The target is the RelE/StbE family addiction module toxin from Synergistes jonesii.

Target sequence: MGKYSVRLKKSEEKALASFDASTQRAIAAKLLSLAKDPYPQGCKKIHGLKNTWRIRSGNFRIVYAVHEDILLILVIRIGDRKDVYKGM

Starting nanobody, numbered sequentially along the chain: EVQLLESGGGLVQPGGSLRLSCAASGRLFFLYDMGWFRQAPGKGREFVATITARDGSTYYGDSVKGRFTISRDNSKNTAYLQMNSLRAEDTAVYYCAAIVPIGFGSTRPEAYDYWGQGTQVTVSS

Structure prediction before any mutation:
């Protein structure tokens, strides 16, 4: 069973809603899989941020923090690979 | 933003049945944990049922357990509440609610991010 809740910052919820349908479906599938396993194959740790990771969905990246103590995944950024790390 | 629209309320005799529907806007419905709450005159909102997005797990308020069934159809972006063996005390405005993102559902109204406008259910002989 999936153990984690997944929350998006409001800005990222709005961003997801603006993507085309195929991108939305792909990203949503990745978010559902993170609820079951926050460290799937292909995830990479982002140095300098506490327990923060990145996974890929096509050209898009999902940056998320894992709060193991409260079983929460907070999605910090969803974006195209060229833009996702901007301002981080 | 998600919009929720309830339908299916009405007047029904005790022992009767109704099915409520909650249609959600947008394409992200399959990420929403959905819930139903109700409010009778002079009372606060009472938890009725919730169904999770991740695996379809359900939980029910004690007063409706065994009589009501929550379900969802992701292809139609719709959650349902099948209400059987209705009683006078089930008379209330029924509200559909959603939590985005994916979670465990919740029995607490303050955990829900989006709410419908409500549909009246009246159980009267």
């Amino acid at each position: 069973m999936g153990k984690y809740s997944v929350r998006l910052k409001k800005s990222e919820e709005k961003a997801l809603a603006s993507f085309d349908a195929s991108t939305q479906r792909a990203i949503a599938a990745k978010l559902l899989s993170l609820a079951k396993d926050p460290y799937p194959q292909g995830c990479k740790k982002i140095h300098g941020l506490k327990n923060t990771w990145r996974i890929r969905s096509g050209n898009f990246r999902i940056v998320y923090a894992v709060h193991e103590d409260i079983l929460l995944i907070l999605v910090i950024r969803i974006g195209d690979r060229k833009d996702v790390y901007k301002g981080m | 933003e998600v919009q929720l629209l309830e339908s299916g309320g009405g007047l029904v005799q005790p022992g009767g049945s109704l099915r409520l529907s909650c249609a959600a806007s947008g394409r992200l419905f399959f990420l929403y944990d959905m819930g139903w709450f109700r409010q009778a005159p002079g009372k606060g909102r009472e938890f009725v049922a919730t169904i999770t997005a991740r695996d379809g797990s359900t939980y029910y308020g004690d007063s409706v357990k065994g009589r009501f069934t929550i379900s969802r159809d992701n292809s139609k972006n719709t959650a349902y509440l099948q209400m059987n063996s209705l009683r006078a005390e089930d008379t209330a405005v029924y509200y559909c609610a959603a939590i985005v993102p994916i979670g465990f559902g919740s029995t607490r109204p303050e955990a829900y991010d989006y709410w419908g406008q409500g549909t009246q259910v009246t159980v009267s002989s």

All structures and outcomes described here come from computation, and none has been measured in the laboratory.

The first mutant combines R54A in the binder's CDR2 with V100T in CDR3. The starting design, which serves as the parent sequence, cannot be placed reliably on the target, so neither old residue has a known partner. Against the parent, this mutant is predicted roughly to tie on binding. Removing a charge and adding a hydroxyl leave the placement uncertain, and the changes are dropped.

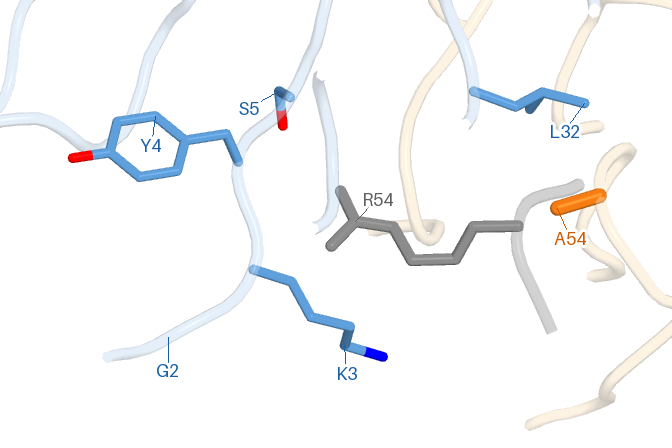
R54A near target G2, K3, Y4, S5 and L32, with the old side chain gray, the new one orange and target residues blue. Dashes in these pictures mark polar contacts in a single prediction; some don't hold up in repeat predictions, and the text doesn't count them.

L31R puts a positive charge into CDR1, while D113S takes a negative one out of CDR3. With both changes, modelled binding drops. No dependable interface emerges, although extra positive charge may be unwelcome on a target rich in lysine and arginine.

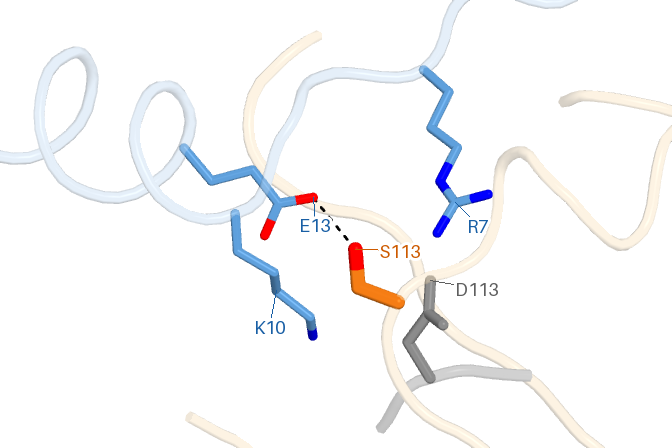
D113S beside target R7, K10 and E13.

R27S shortens a basic CDR1 side chain, and G103A adds a methyl group in CDR3. In this mutant, the predicted association is weaker than in the parent sequence. Its position on the target is unresolved, so no contact accounts for the loss.

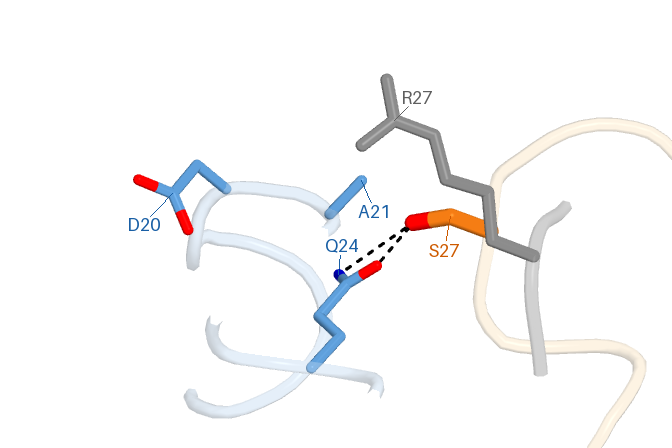
R27S with target D20, A21 and Q24.

Within CDR3, F104L exchanges an aromatic ring for a branched chain, and D113N neutralizes an acid. The computed result is a regression from the parent. Both changes tested at 113 remove its charge, but their accompanying changes and uncertain poses prevent assigning blame.

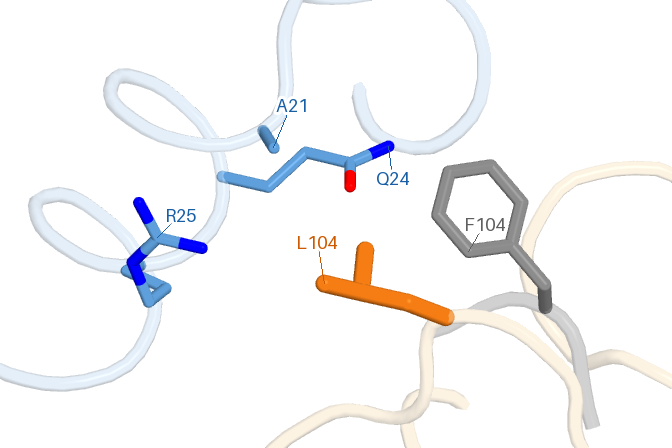
F104L near target A21, Q24 and R25, with the old binder overlaid on the new pose.

L28G removes a hydrophobic CDR1 side chain, and F104I places a beta-branched one in CDR3. Together they weaken predicted binding. The model finds no settled orientation, and the loss of nonpolar surface is only a possible cause.

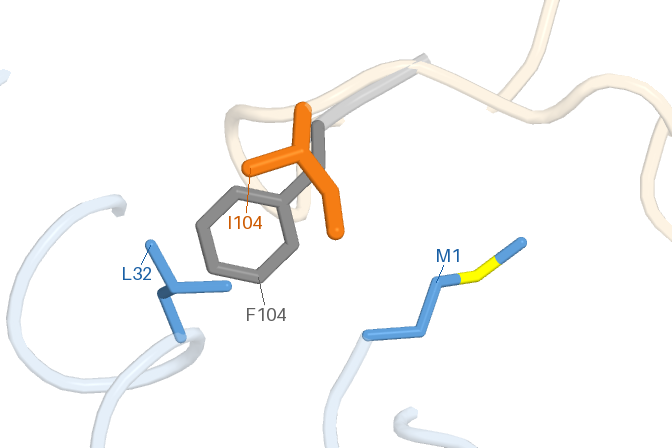
F104I near target M1 and L32, with the old binder superposed on the new pose.

The next mutant pairs R54Q in CDR2 with G103T in CDR3, again at positions with no established contacts. Against the parent sequence, it likely comes out about even on binding. Q54 now rests against target L32 and T103 against target S5. These modest polar side chains appear to fit there, but bring no clear gain and are not retained.

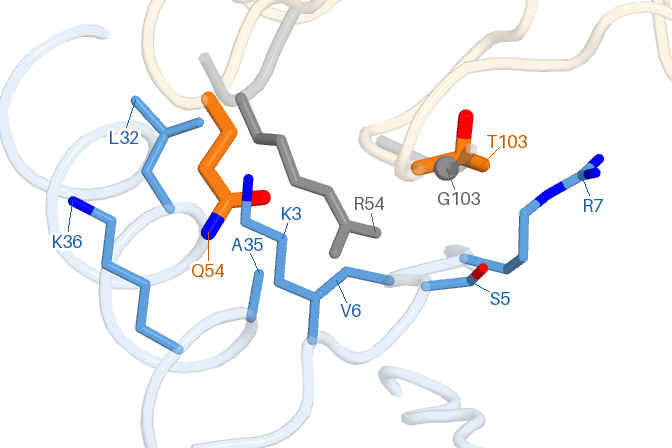
R54Q and G103T among target K3, S5, V6, R7, L32, A35 and K36.

D55V and G103L introduce hydrophobic side chains into CDR2 and CDR3, respectively. Binding falls, according to the model. Neither residue finds a reliable partner, suggesting that added hydrophobicity does not by itself define a binding site.

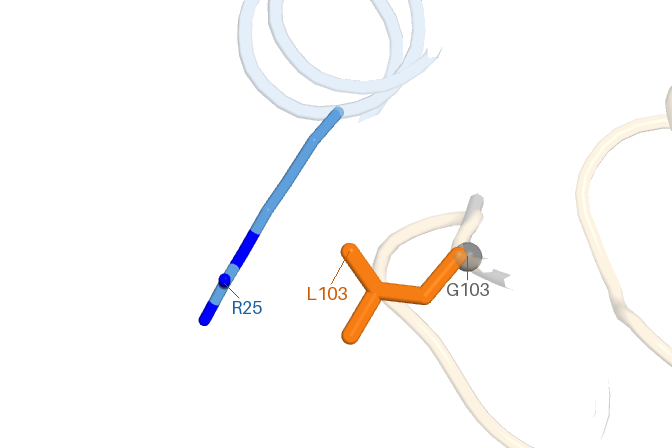
G103L near target R25, with the old binder laid over the new pose.

L28G is next combined with D55G, placing a glycine in each of CDR1 and CDR2. The mutant is expected to hold the target less tightly than the parent does. Looser loops could be responsible, but there is no trustworthy pose to confirm this.

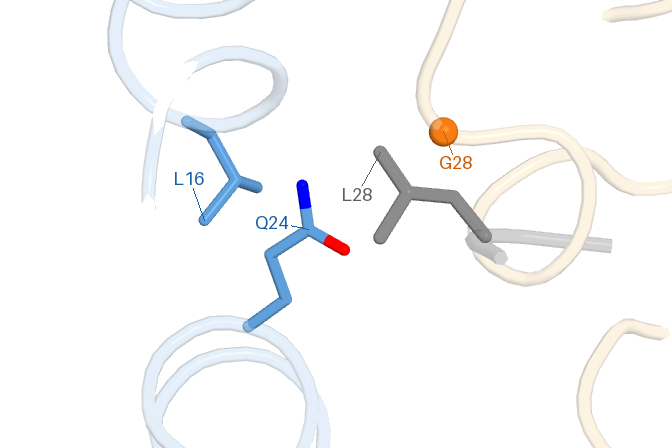
L28G beside target L16 and Q24.

L28M keeps a hydrophobic residue in CDR1, while P101S releases a backbone constraint in CDR3. The prediction is a step down from the parent sequence. The interface remains undefined, and the effects of the two changes cannot be separated.

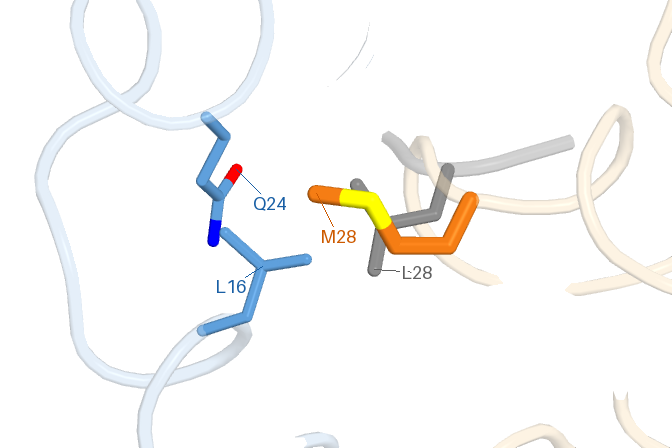
L28M alongside target L16 and Q24.

L31Y in the binder's CDR1 and V100K in CDR3 replace aliphatic residues with an aromatic and a basic one. These changes reduce computed binding. With no secure placement, the structure offers no explanation.

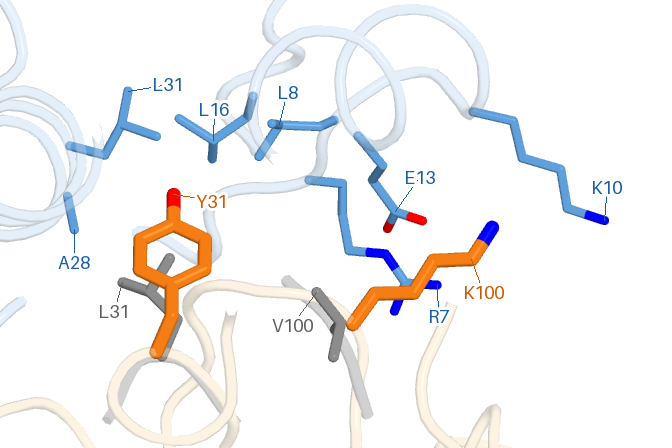
Binder L31Y and V100K with target R7, L8, K10, E13, L16, A28 and L31.

I102T makes one CDR3 position smaller and more polar, and F104I removes the nearby ring. Against the parent, still the starting design, the pair likely loses on binding. Reduced hydrophobic bulk may matter, though the pose is too uncertain to show where.

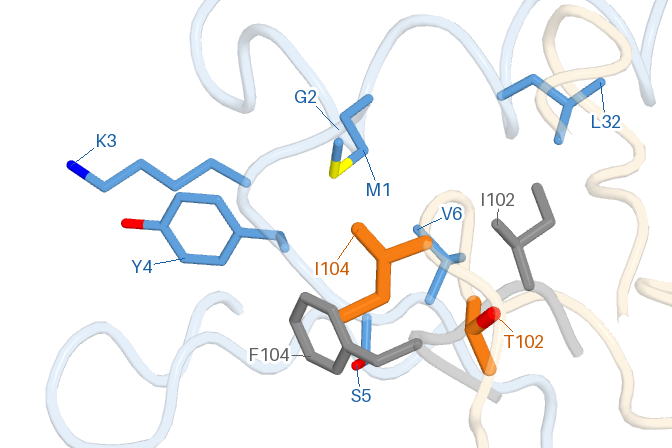
I102T and F104I near target residues M1 through V6 and L32.

P101Q and F104M replace two ring-bearing CDR3 residues, neither with known contacts, by flexible chains. Predicted binding rises sharply, and this mutant becomes the parent sequence. Q101 lies against target R7, while M104 just grazes target S5, both on a beta strand. Freed from proline, the loop may follow that strand more easily. However, P101S also removed the ring and lost alongside L28M, so glutamine itself or the accompanying methionine may be important.

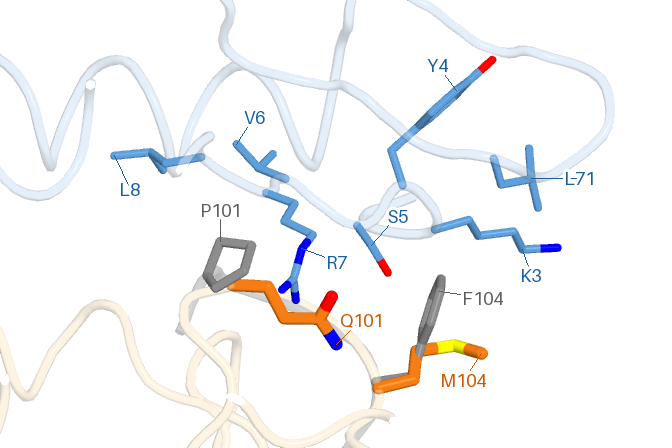
P101Q and F104M with target residues K3 through L8 and L71.

R54N and G103R are made in this new parent, where R54 hydrogen-bonds to the backbone of target G2 and leans on target K3, and G103 brushes target S5. The modelled association is far weaker than in the parent, and the mutant no longer has a reliable pose. Asparagine may be too short to reach the target's N-terminus, or arginine too bulky to sit beside the strand.

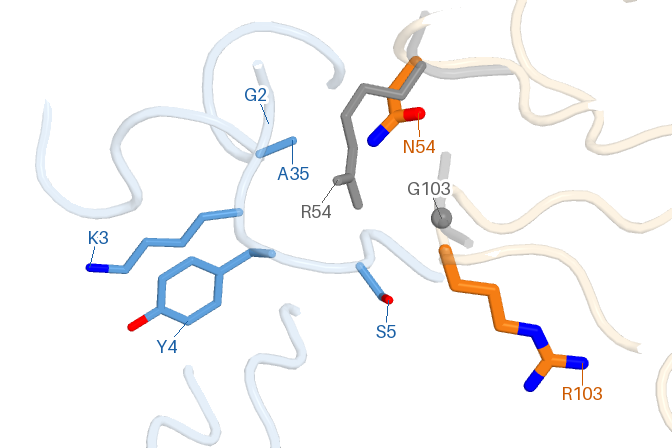
R54N and G103R near target G2, K3, Y4, S5 and A35.

I99F and D113W enlarge two CDR3 residues that meet target R7, I99 lightly and D113 through a salt bridge. The computed outcome is a large regression. F99 makes no lasting contact, while W113 spreads over target L8, K9, K10 and E13. Binder L28, L31 and V100 also gain contacts with target Q24, A28 and L8, respectively. The added packing seems a poor substitute for the charge pair with R7, although F99 may share the blame.

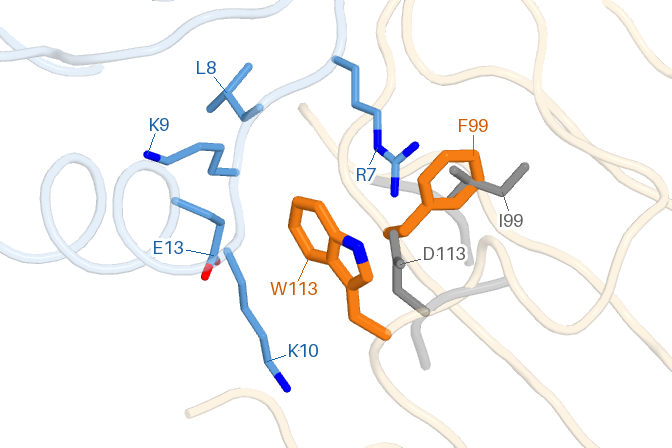
D113W and I99F beside target R7, L8, K9, K10 and E13.

F30M alters a CDR1 residue that rests on helical target A28, and Y114V a CDR3 residue that both contacts and hydrogen-bonds to target E13. The two changes weaken predicted binding. M30 still reaches A28, and binder L31 and I102 pick up target A28 and V6, but V114 has no consistent partner. Losing the tyrosine's hold on the glutamate is a plausible cause, as is the missing ring at 30.

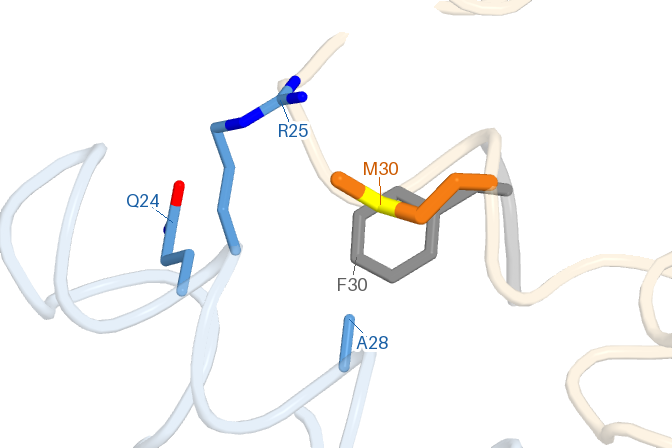
F30M with target Q24, R25 and A28.

F30W enlarges the ring over target A28, and M104R puts a charge on the residue that skims target S5. Against the parent sequence, the mutant likely wins on binding, and both changes are carried forward. W30 covers target L16, A28 and L31, while R104 hydrogen-bonds to the backbone of target K3. The broad indole probably suits this hydrophobic helical patch, and arginine offers hydrogen-bond donors that the methionine side chain lacks. Either could supply the gain.

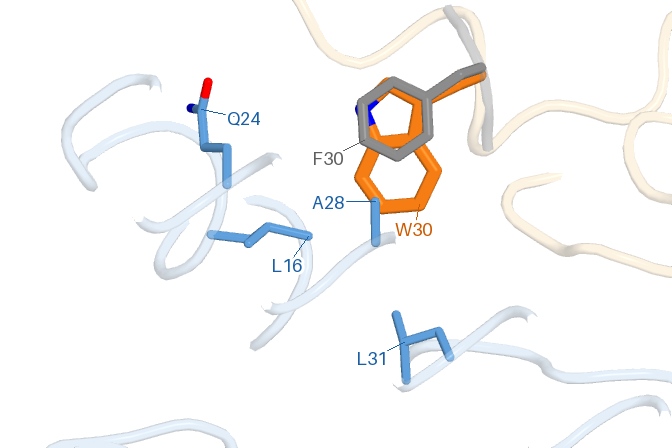
F30W next to target L16, Q24, A28 and L31.

V100L and A111G follow in CDR3. V100 forms a main-chain hydrogen bond with target L8 and sits against target E13, whereas A111 has no persistent contact. Modelled binding declines. L100 keeps the E13 contact but lacks the bond to L8. Binder R27 gains a hydrogen bond to the target A17 backbone, and L28 and W30 reach target Q24. Meanwhile, W30 leaves target L16, binder L31 leaves target L8, and Y32 loses its hydrogen bond to target E13. These lost hydrogen bonds, or a more flexible loop at G111, may explain the decline.

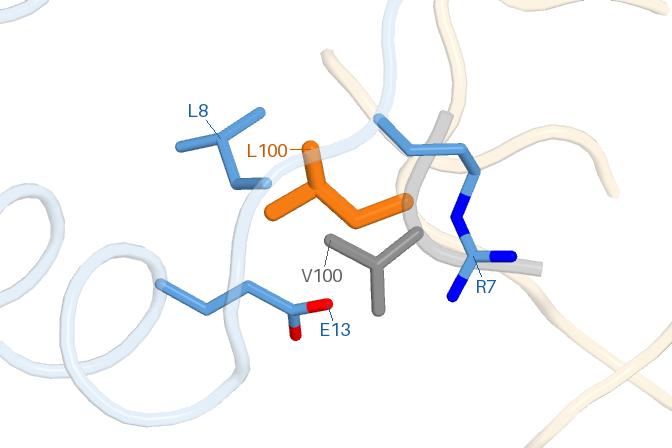
V100L beside target R7, L8 and E13.

V100L is then paired with G105V in the same parent, where V100 engages target L8 and E13 and G105 has no stable partner. This mutant is predicted to bind more strongly than the parent and replaces it. L100 touches target E13 and makes a backbone hydrogen bond with target R7. R27 again bonds to the target A17 backbone, and W30 shifts from target L16 toward Q24 and R25. Binder L31 loses target L8, and R54 its bond to the target Y4 backbone, but Y32 keeps target E13. V105 makes no steady contact, so any benefit from it is probably indirect, perhaps through a stiffer loop. Since V100L appears in both a loss and a gain, its companion change evidently matters.

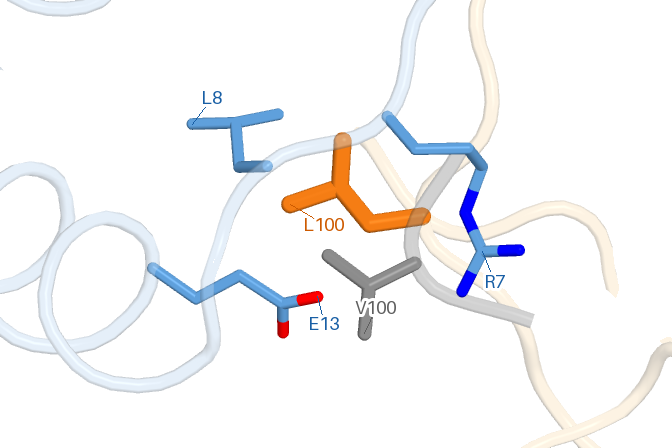
V100L with target R7, L8 and E13.

This mutant is the best overall, with a confidently modelled interface and far better predicted binding than the start. It carries F30W, V100L, P101Q, F104R and G105V.

Final sequence: EVQLLESGGGLVQPGGSLRLSCAASGRLFWLYDMGWFRQAPGKGREFVATITARDGSTYYGDSVKGRFTISRDNSKNTAYLQMNSLRAEDTAVYYCAAILQIGRVSTRPEAYDYWGQGTQVTVSS

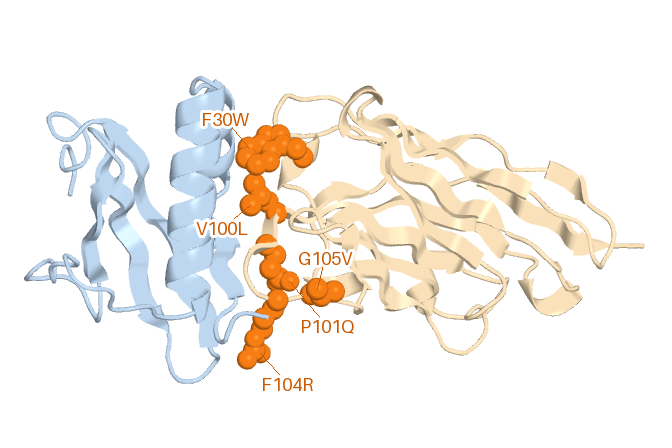
The final complex, with the target pale blue, the binder pale orange and side chains that differ from the start as orange spheres.

The predictions favor a CDR3 that follows the target's N-terminal segment and first strand through backbone hydrogen bonds: binder L100 with target R7, I102 with V6, and G103 with G2. Hydrophobic I102 also meets target L31 and L32. Long polar side chains suit 101 and 104, where glutamine hydrogen-bonds to target S5 and arginine to the target K3 backbone. Nearby, an acid at binder 113 pairs with target R7 despite lying close to E13, and tyrosines at binder 32 and 114 hydrogen-bond to that glutamate.

On the helical surface, the model prefers a large aromatic at binder 30, over target Q24, R25 and A28, with leucine at 28 against target L16 and A17. Long side chains complete the interface, binder R27 reaching the backbone of target A17 and F19, and R54 resting on target L32. Because every change was tested in a pair, these preferences remain inferences. With that caution, the predictions argue against bulky residues at 103, removing the acid at 113, and giving up the hydrogen bonds to target E13.